# Tuning a minibinder against a topoisomerase zinc finger protein

The target was a DNA topoisomerase type IA zinc finger domain-containing protein from Gammaproteobacteria.

Target sequence: MLEGQQCPACDATLVLRQGRFGMFIGCSRYPECEHTEQIDKPDETALRCPQCSDGHLVQRRSRFGKTFYSCDRYPECQFVINTRPVAGECPECHYPLLTEKKTAQGIKRFCASKQCGKPVTAEKDSEE

Starting binder sequence: SPFGVSEEEFRRYARVYAILEGYRSAEEALRALRARYGNDRDDILPAFFMRLEHLSDEEIDRILREN

All structures and outcomes here were computed rather than measured, so real binding may differ.

## Helix 2 and the stretch near target Arg20

The first candidate combined R36D and E53L. Binder Arg36 had grazed target Gln51, Gln78 and Lys114, while Glu53 had rested on target Phe21 and shared a backbone hydrogen bond with Arg20. The predicted outcome was a loss of binding. Asp36 found no stable partner and Leu53 lay against target Phe24 instead; either edit could have been responsible. The starting design remained the baseline, meaning the best design so far, on which the next candidate was built.

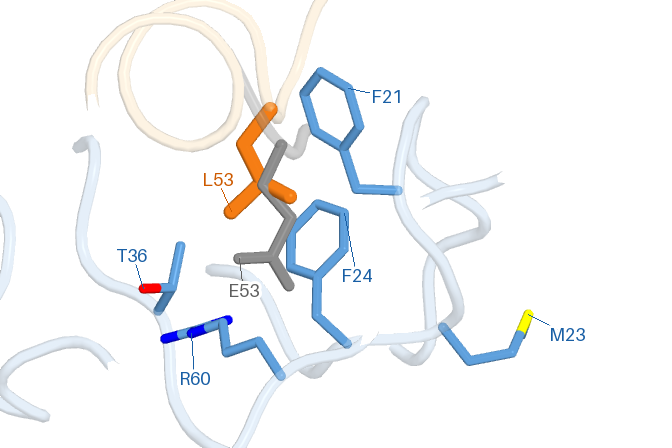
E53L near target Phe21 and Phe24, with the old side chain gray, the new one orange and target residues blue. The close-ups each come from a single predicted structure, whose polar contacts are dashed; some don't hold up in repeat predictions, and the text doesn't count them.

I60E changed a helix 4 isoleucine that had leaned on target Arg20. For this edit, predicted binding was about steady, and the baseline stood. Glu60 formed a salt bridge with Arg20, while binder Met50 lost its backbone hydrogen bond to target Tyr74. Exposed charges give up water to pair, which may have limited any benefit.

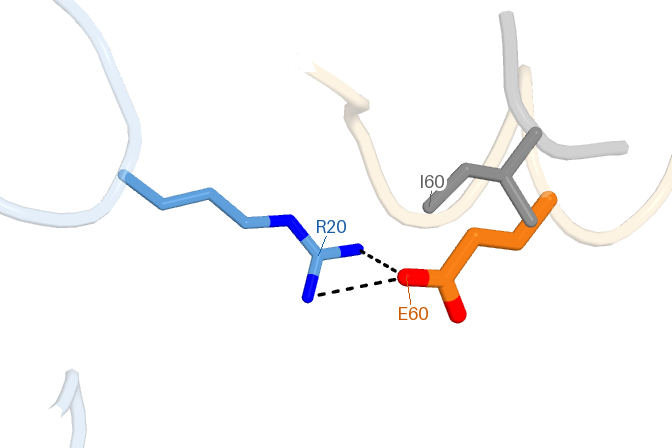
I60E beside target Arg20.

Next came Y37N with L52Y. Binder Tyr37, in helix 2, had covered target Val80 and hydrogen-bonded to the Gln78 backbone; Leu52, in helix 3, had only brushed target Arg20. Following these edits, predicted binding was greatly reduced. The binder could not be placed reliably, so no new contacts could be read. Losing the Tyr37 ring was one plausible cause, and added bulk at position 52 another.

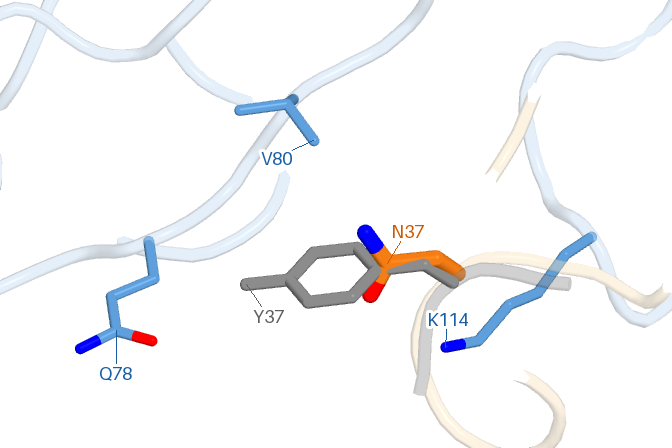
Y37N with target Gln78, Val80 and Lys114.

L55M altered a binder loop residue in faint contact with target Arg20 and Tyr30. Relative to the baseline, it seemed to leave modelled complex formation essentially unaffected, and it was not kept. The backbones of Met55 and His54 gained hydrogen bonds to target Arg20 and Tyr30, respectively, but these apparently added little.

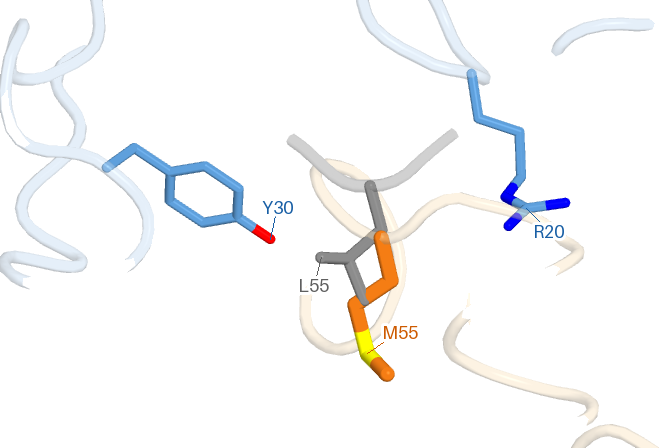
L55M near target Arg20 and Tyr30.

P2A and D57E came together. Binder Pro2 had skimmed target Lys66, and Asp57, in helix 4, had formed salt bridges with target Arg20 and Arg63. The computed verdict was improved binding, and both edits entered the baseline.

Ala2 still only skimmed Lys66, and Glu57 kept just the Arg63 bridge. The backbones of binder Leu52 and Leu55 gained hydrogen bonds to Arg63, and binder Tyr13 met target Phe64, while the Met50 and Arg51 backbones released target Tyr74. The longer glutamate may have encouraged this rearrangement, though neither edit was tested alone.

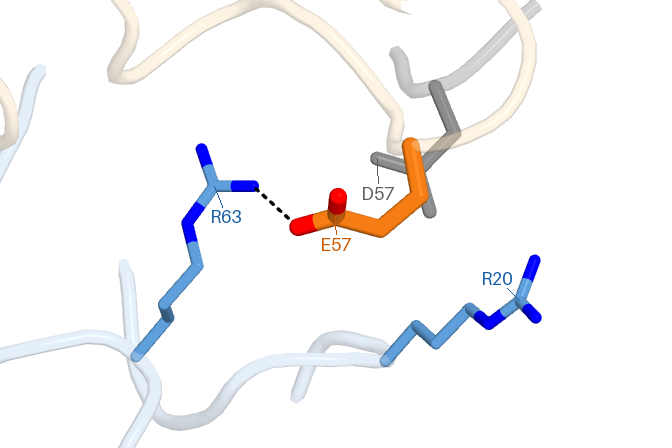
D57E with target Arg20 and Arg63.

## Helix 3 and its surroundings

M50W replaced a helix 3 methionine nestled among target Arg60, Phe68, Ser70 and Tyr74. The variant showed far poorer predicted binding and was dropped. No dependable bound arrangement emerged. A rigid indole probably could not fit a space that the slender, flexible methionine had filled.

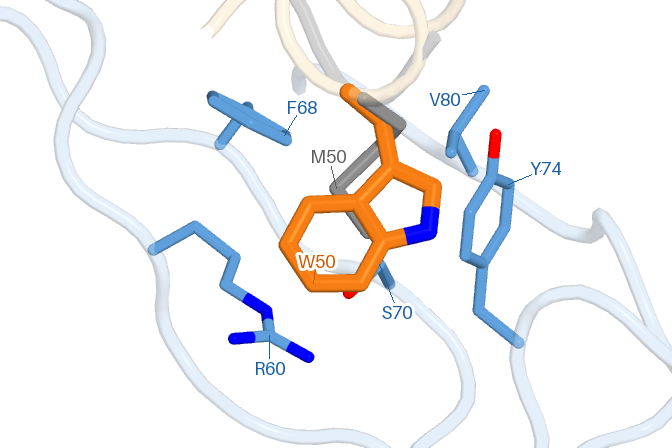
M50W overlaid on the earlier pose, among target Arg60, Phe68, Ser70 and Tyr74.

E9W was paired with D43F. Binder Glu9, in helix 1, had scarcely reached target Phe64, whereas Asp43 had a hydrogen bond to target Asn82 and a salt bridge with Lys114. The expected outcome was a large loss of binding. Trp9 made no lasting contact, and Phe43 merely rested on Asn82. Losing the polar pairings may have hurt, as may exposing a tryptophan with no partner.

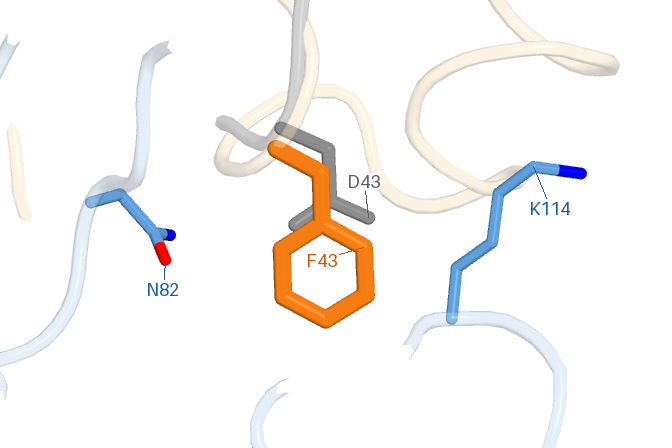
D43F beside target Asn82 and Lys114.

H54S changed a histidine in the loop after helix 3, which had no consistent target contact in this baseline. For H54S, predicted binding was higher, and the edit was carried forward. Ser54 had no consistent contact either, so the contacts did not explain the gain.

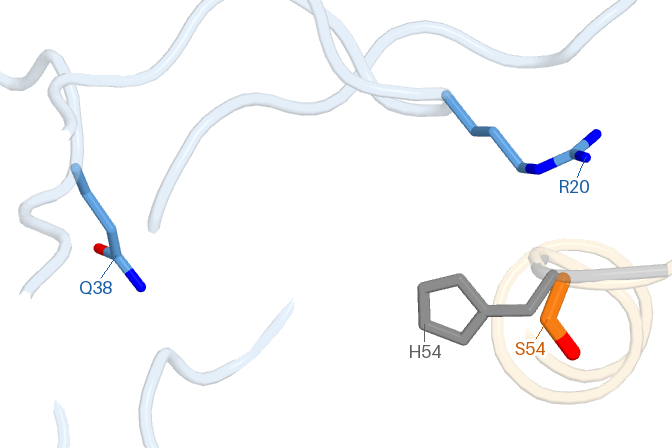
H54S near target Arg20 and Gln38.

Another candidate joined R36Q to E53P. Binder Arg36 by then hydrogen-bonded to target Gln78, and Glu53 lightly touched target Arg63. Following these edits, computed binding was sharply reduced. Neither new residue held a contact, and binder Glu57 lost its bridge to Arg63, although Met50 regained its backbone bond to target Tyr74. Proline lacks an amide hydrogen and may have distorted the end of helix 3; the lost Gln78 bond could also have mattered.

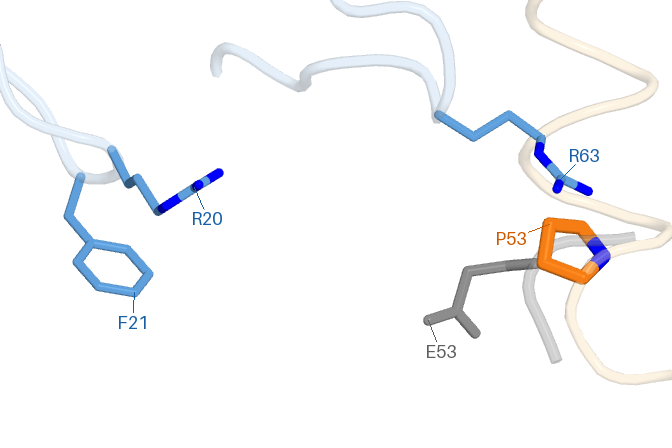
E53P with target Arg20, Phe21 and Arg63.

## Helices 2 and 3 along the target's strands

A35S and Y37Q both fell in binder helix 2. Ala35 had no regular partner, while Tyr37 had engaged target Gln78 and Val80. Relative to the baseline, the pair seemed to strongly disfavor modelled complex formation. Ser35 stayed uninvolved, Gln37 hydrogen-bonded to the Val80 backbone, and binder Arg36 let go of Gln78. A new polar bond was probably a poor substitute for the ring's packing.

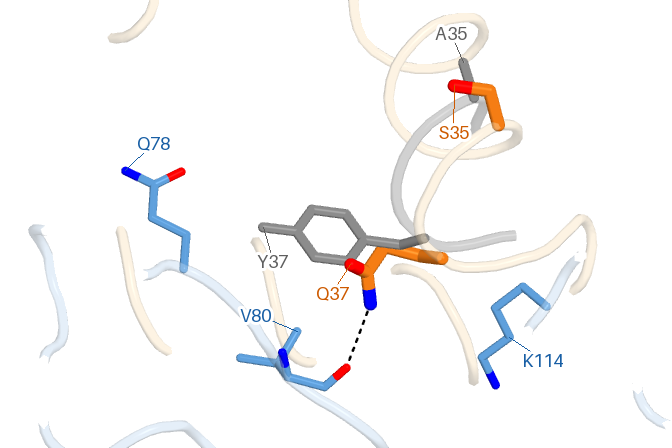
Y37Q and A35S near target Gln78, Val80 and Lys114.

A2P restored the binder's original proline, alongside E53P. Ala2 and Glu53 had made only glancing contact with target Lys66 and Arg63, respectively. The predicted verdict was greatly reduced binding. Pro2 settled against Lys66, but Pro53 held nothing, binder Tyr13 left target Phe64, and the Glu57 bridge to target Arg63 broke again. That repetition cast suspicion on Pro53 without isolating it.

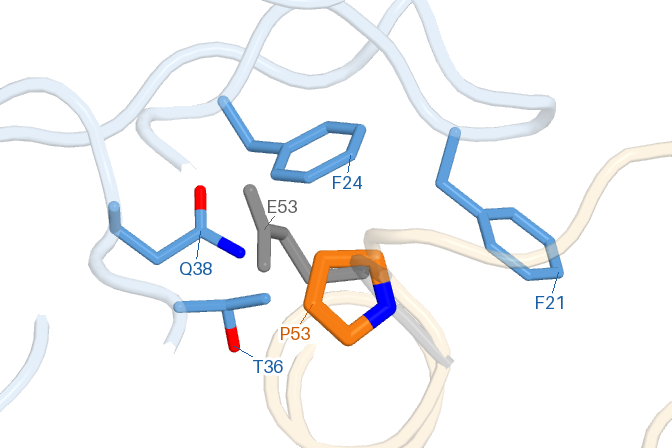
E53P near target Phe21, Phe24, Thr36 and Gln38, with the old binder overlaid on the new pose.

P46E and M50R put two charges into helix 3. Binder Pro46 had sat on target Phe68 and Val80, and Met50 against target Arg60, Phe68, Ser70 and Tyr74. This variant showed much poorer computed binding, with no trustworthy placement on the target. Burying charges on a largely nonpolar patch was probably costly, and target Arg60 may have repelled the new arginine.

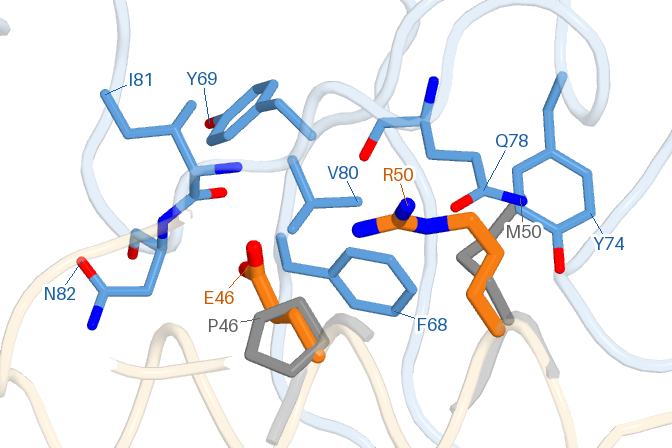
M50R and P46E overlaid on the earlier pose, near target Phe68, Tyr74 and Val80.

A2M and E53W again changed the binder residues that had brushed target Lys66 and Arg63. The predicted outcome was a gain in binding, and both edits joined the baseline.

Trp53 spread across target Phe21, Gly22, Phe24, Gln38 and Phe68. It hydrogen-bonded to the backbones of Gly22 and Met23, and its own backbone paired with that of Arg20. Met2 reached target Asn82, while binder Phe3 left target Ser62. An indole offers a broad face and a hydrogen bond donor, which likely suited this mix of aromatic rings and accessible backbone, though Met2 may have shared the credit.

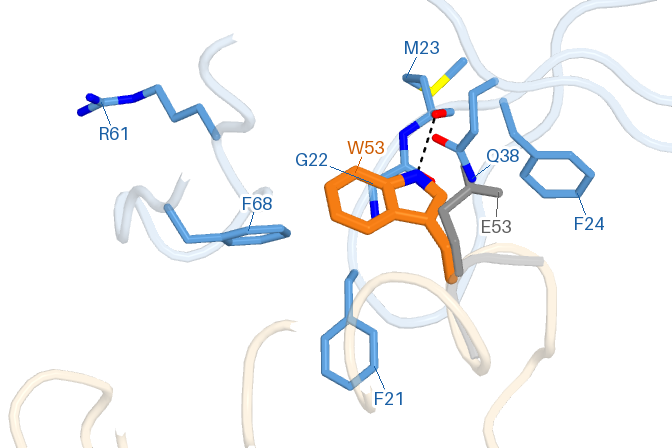
E53W among target Phe21, Gly22, Met23 and Phe24, with the old binder overlaid on the new pose.

## Around target Phe21, Phe68 and Asn82

F3M and Y37N exchanged two binder aromatics. Phe3 had lain against target Lys66, Phe68 and Asn82, and Tyr37 had held target Gln78 and Val80. For this pair, expected binding was lower. Met3 only grazed target Phe64, and Asn37 target Val80 and Lys114. Binder Met2 and Arg36 lost their partners, although Trp53 added target Ser62. The rings may have supported their neighbors' contacts as well as their own.

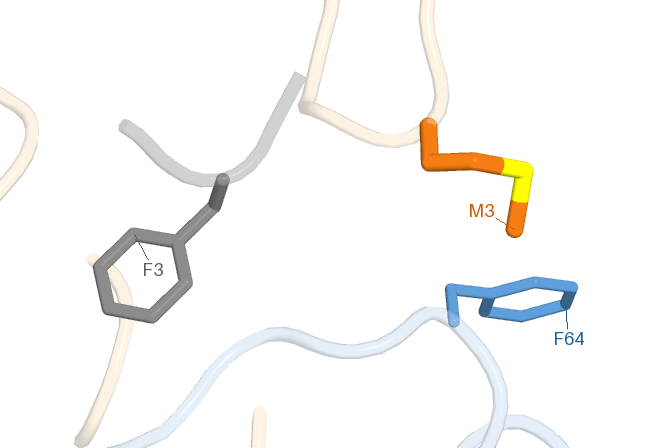
F3M near target Phe64, with the old binder overlaid on the new pose.

Y37N was then combined with F49Y. Binder Phe49 had contacted target Phe21 and Phe68, with Tyr37 still at target Gln78 and Val80. Following these edits, predicted binding was greatly reduced. Tyr49 kept both rings and added target Lys66, the Asn37 backbone bonded to target Lys114, and Trp53 reached target Ser62. However, binder Met2, Phe3 and Arg36 parted from target Asn82, Phe68 and Gln78, respectively. Both the missing ring and the added hydroxyl may have shifted the fit.

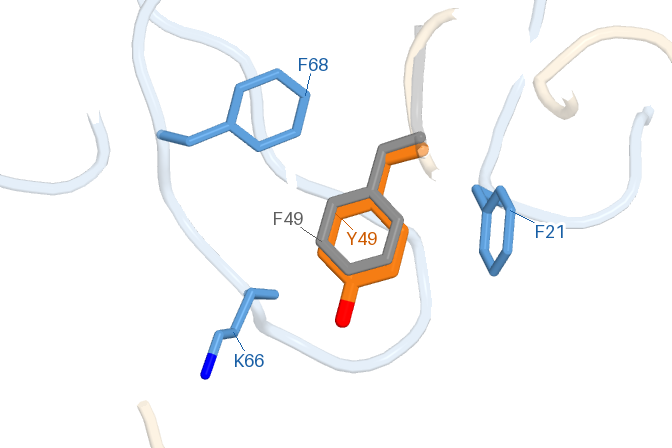
F49Y with target Phe21, Lys66 and Phe68.

D42Q and M50P both lay in helix 3. The backbone of binder Asp42 had bonded to target Asn82, and Met50 had touched target Gln38, Arg60, Phe68, Ser70 and Tyr74. Relative to the baseline, the edits seemed to heavily disfavor predicted complex formation, leaving the binder's position uncertain. Proline probably both bent the helix and vacated methionine's space, though Gln42 could have contributed.

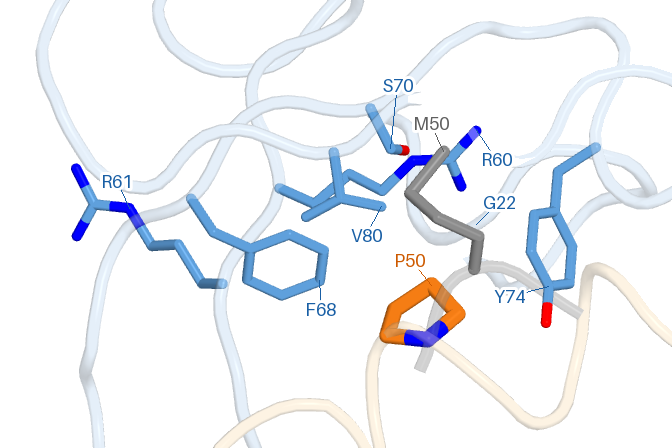
M50P among target Arg60, Phe68, Ser70 and Tyr74.

W53P, made alone, replaced the binder tryptophan that had engaged target Arg20 through Phe24, plus Gln38 and Phe68. The computed verdict was severely reduced binding. Pro53 only skimmed target Gly19, Arg20, Phe21 and Phe24, and a restored backbone bond from Met50 to target Tyr74 did not compensate. This isolated position 53, although lost packing, lost hydrogen bonds and backbone strain were all plausible causes.

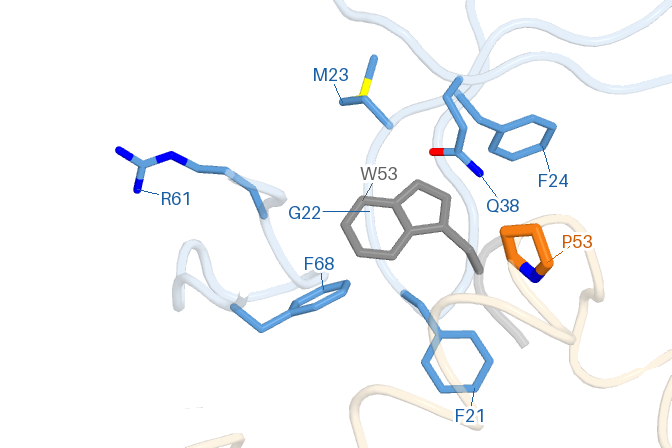
W53P among target Phe21, Gly22, Met23 and Phe24.

D42S accompanied F49L. Binder Asp42 had its backbone bond to target Asn82, and Phe49 had rested on target Phe21 and Phe68. The variant showed poorer predicted binding. Ser42 added a side-chain bond to Asn82, Leu49 kept both rings and gained target Lys66, and Trp53 met target Ser62. Yet binder Met2 and Phe3 left Asn82, and Phe3 also left Phe68, so loosening of the binder's N-terminal loop may have outweighed the additions.

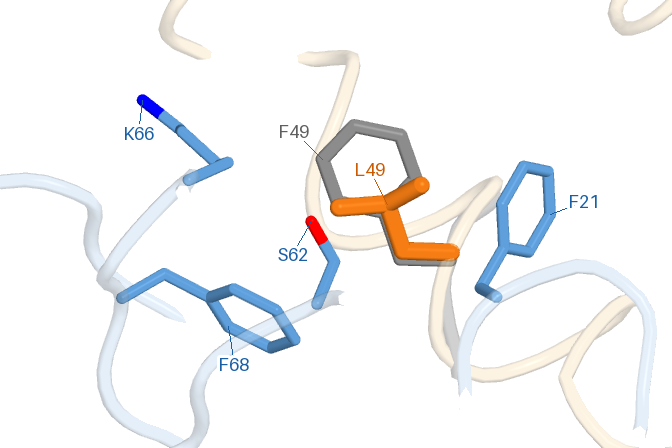
F49L with target Phe21, Ser62, Lys66 and Phe68.

D42M changed only the binder aspartate whose backbone had bonded to target Asn82. The predicted outcome was a large loss of binding. Met42 preserved that bond, but binder Met2 lost Asn82 and Phe3 lost target Phe68. A short polar side chain early in helix 3 may have steadied the local structure, which would also fit the milder loss in the serine candidate.

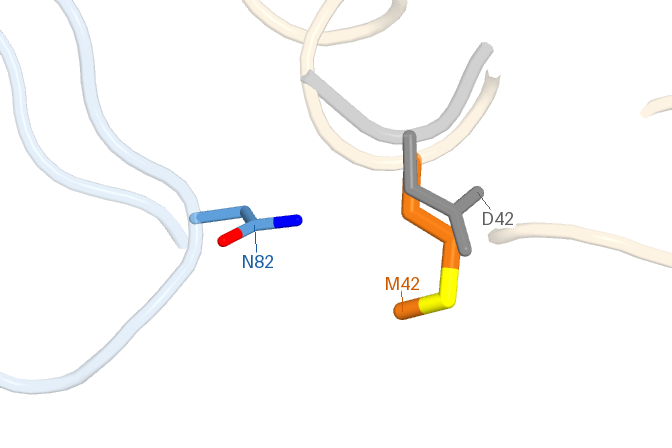
D42M beside target Asn82.

## The whole interface

The best design overall was the baseline formed by A2M and E53W. It differed from the start by P2M, E53W, H54S and D57E, and was predicted to bind far better.

Final binder sequence: SMFGVSEEEFRRYARVYAILEGYRSAEEALRALRARYGNDRDDILPAFFMRLWSLSEEEIDRILREN

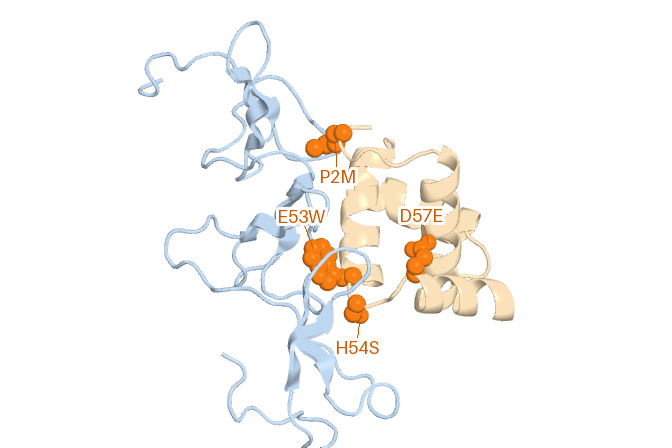
The final complex, with the target pale blue, the binder pale orange and side chains that differ from the start as orange spheres.

The predictions favored a nonpolar face on binder helix 3: compact Pro46 over target Phe68 and Val80, Phe49 against target Phe21 and Phe68, and flexible Met50 beside target Ser70 and Tyr74. Trp53 extended that face with a large ring able to hydrogen-bond to the target's backbone. Aromatic Phe3 and Tyr37 flanked it, although edits at positions 3, 37, 46 and 49 were only ever tested in pairs.

Around this center, the predictions favored binder aspartates at 42 and 43 near target Asn82, Arg36 at target Gln78, and a small serine at 54. Binder Met2 also rested on Asn82, while Glu9 and Glu57 ended in salt bridges with target Arg20. They disfavored candidates with proline at 50 or 53, bulk or charge at 50, an amide side chain at 37, or a large nonpolar residue at 42 or 43.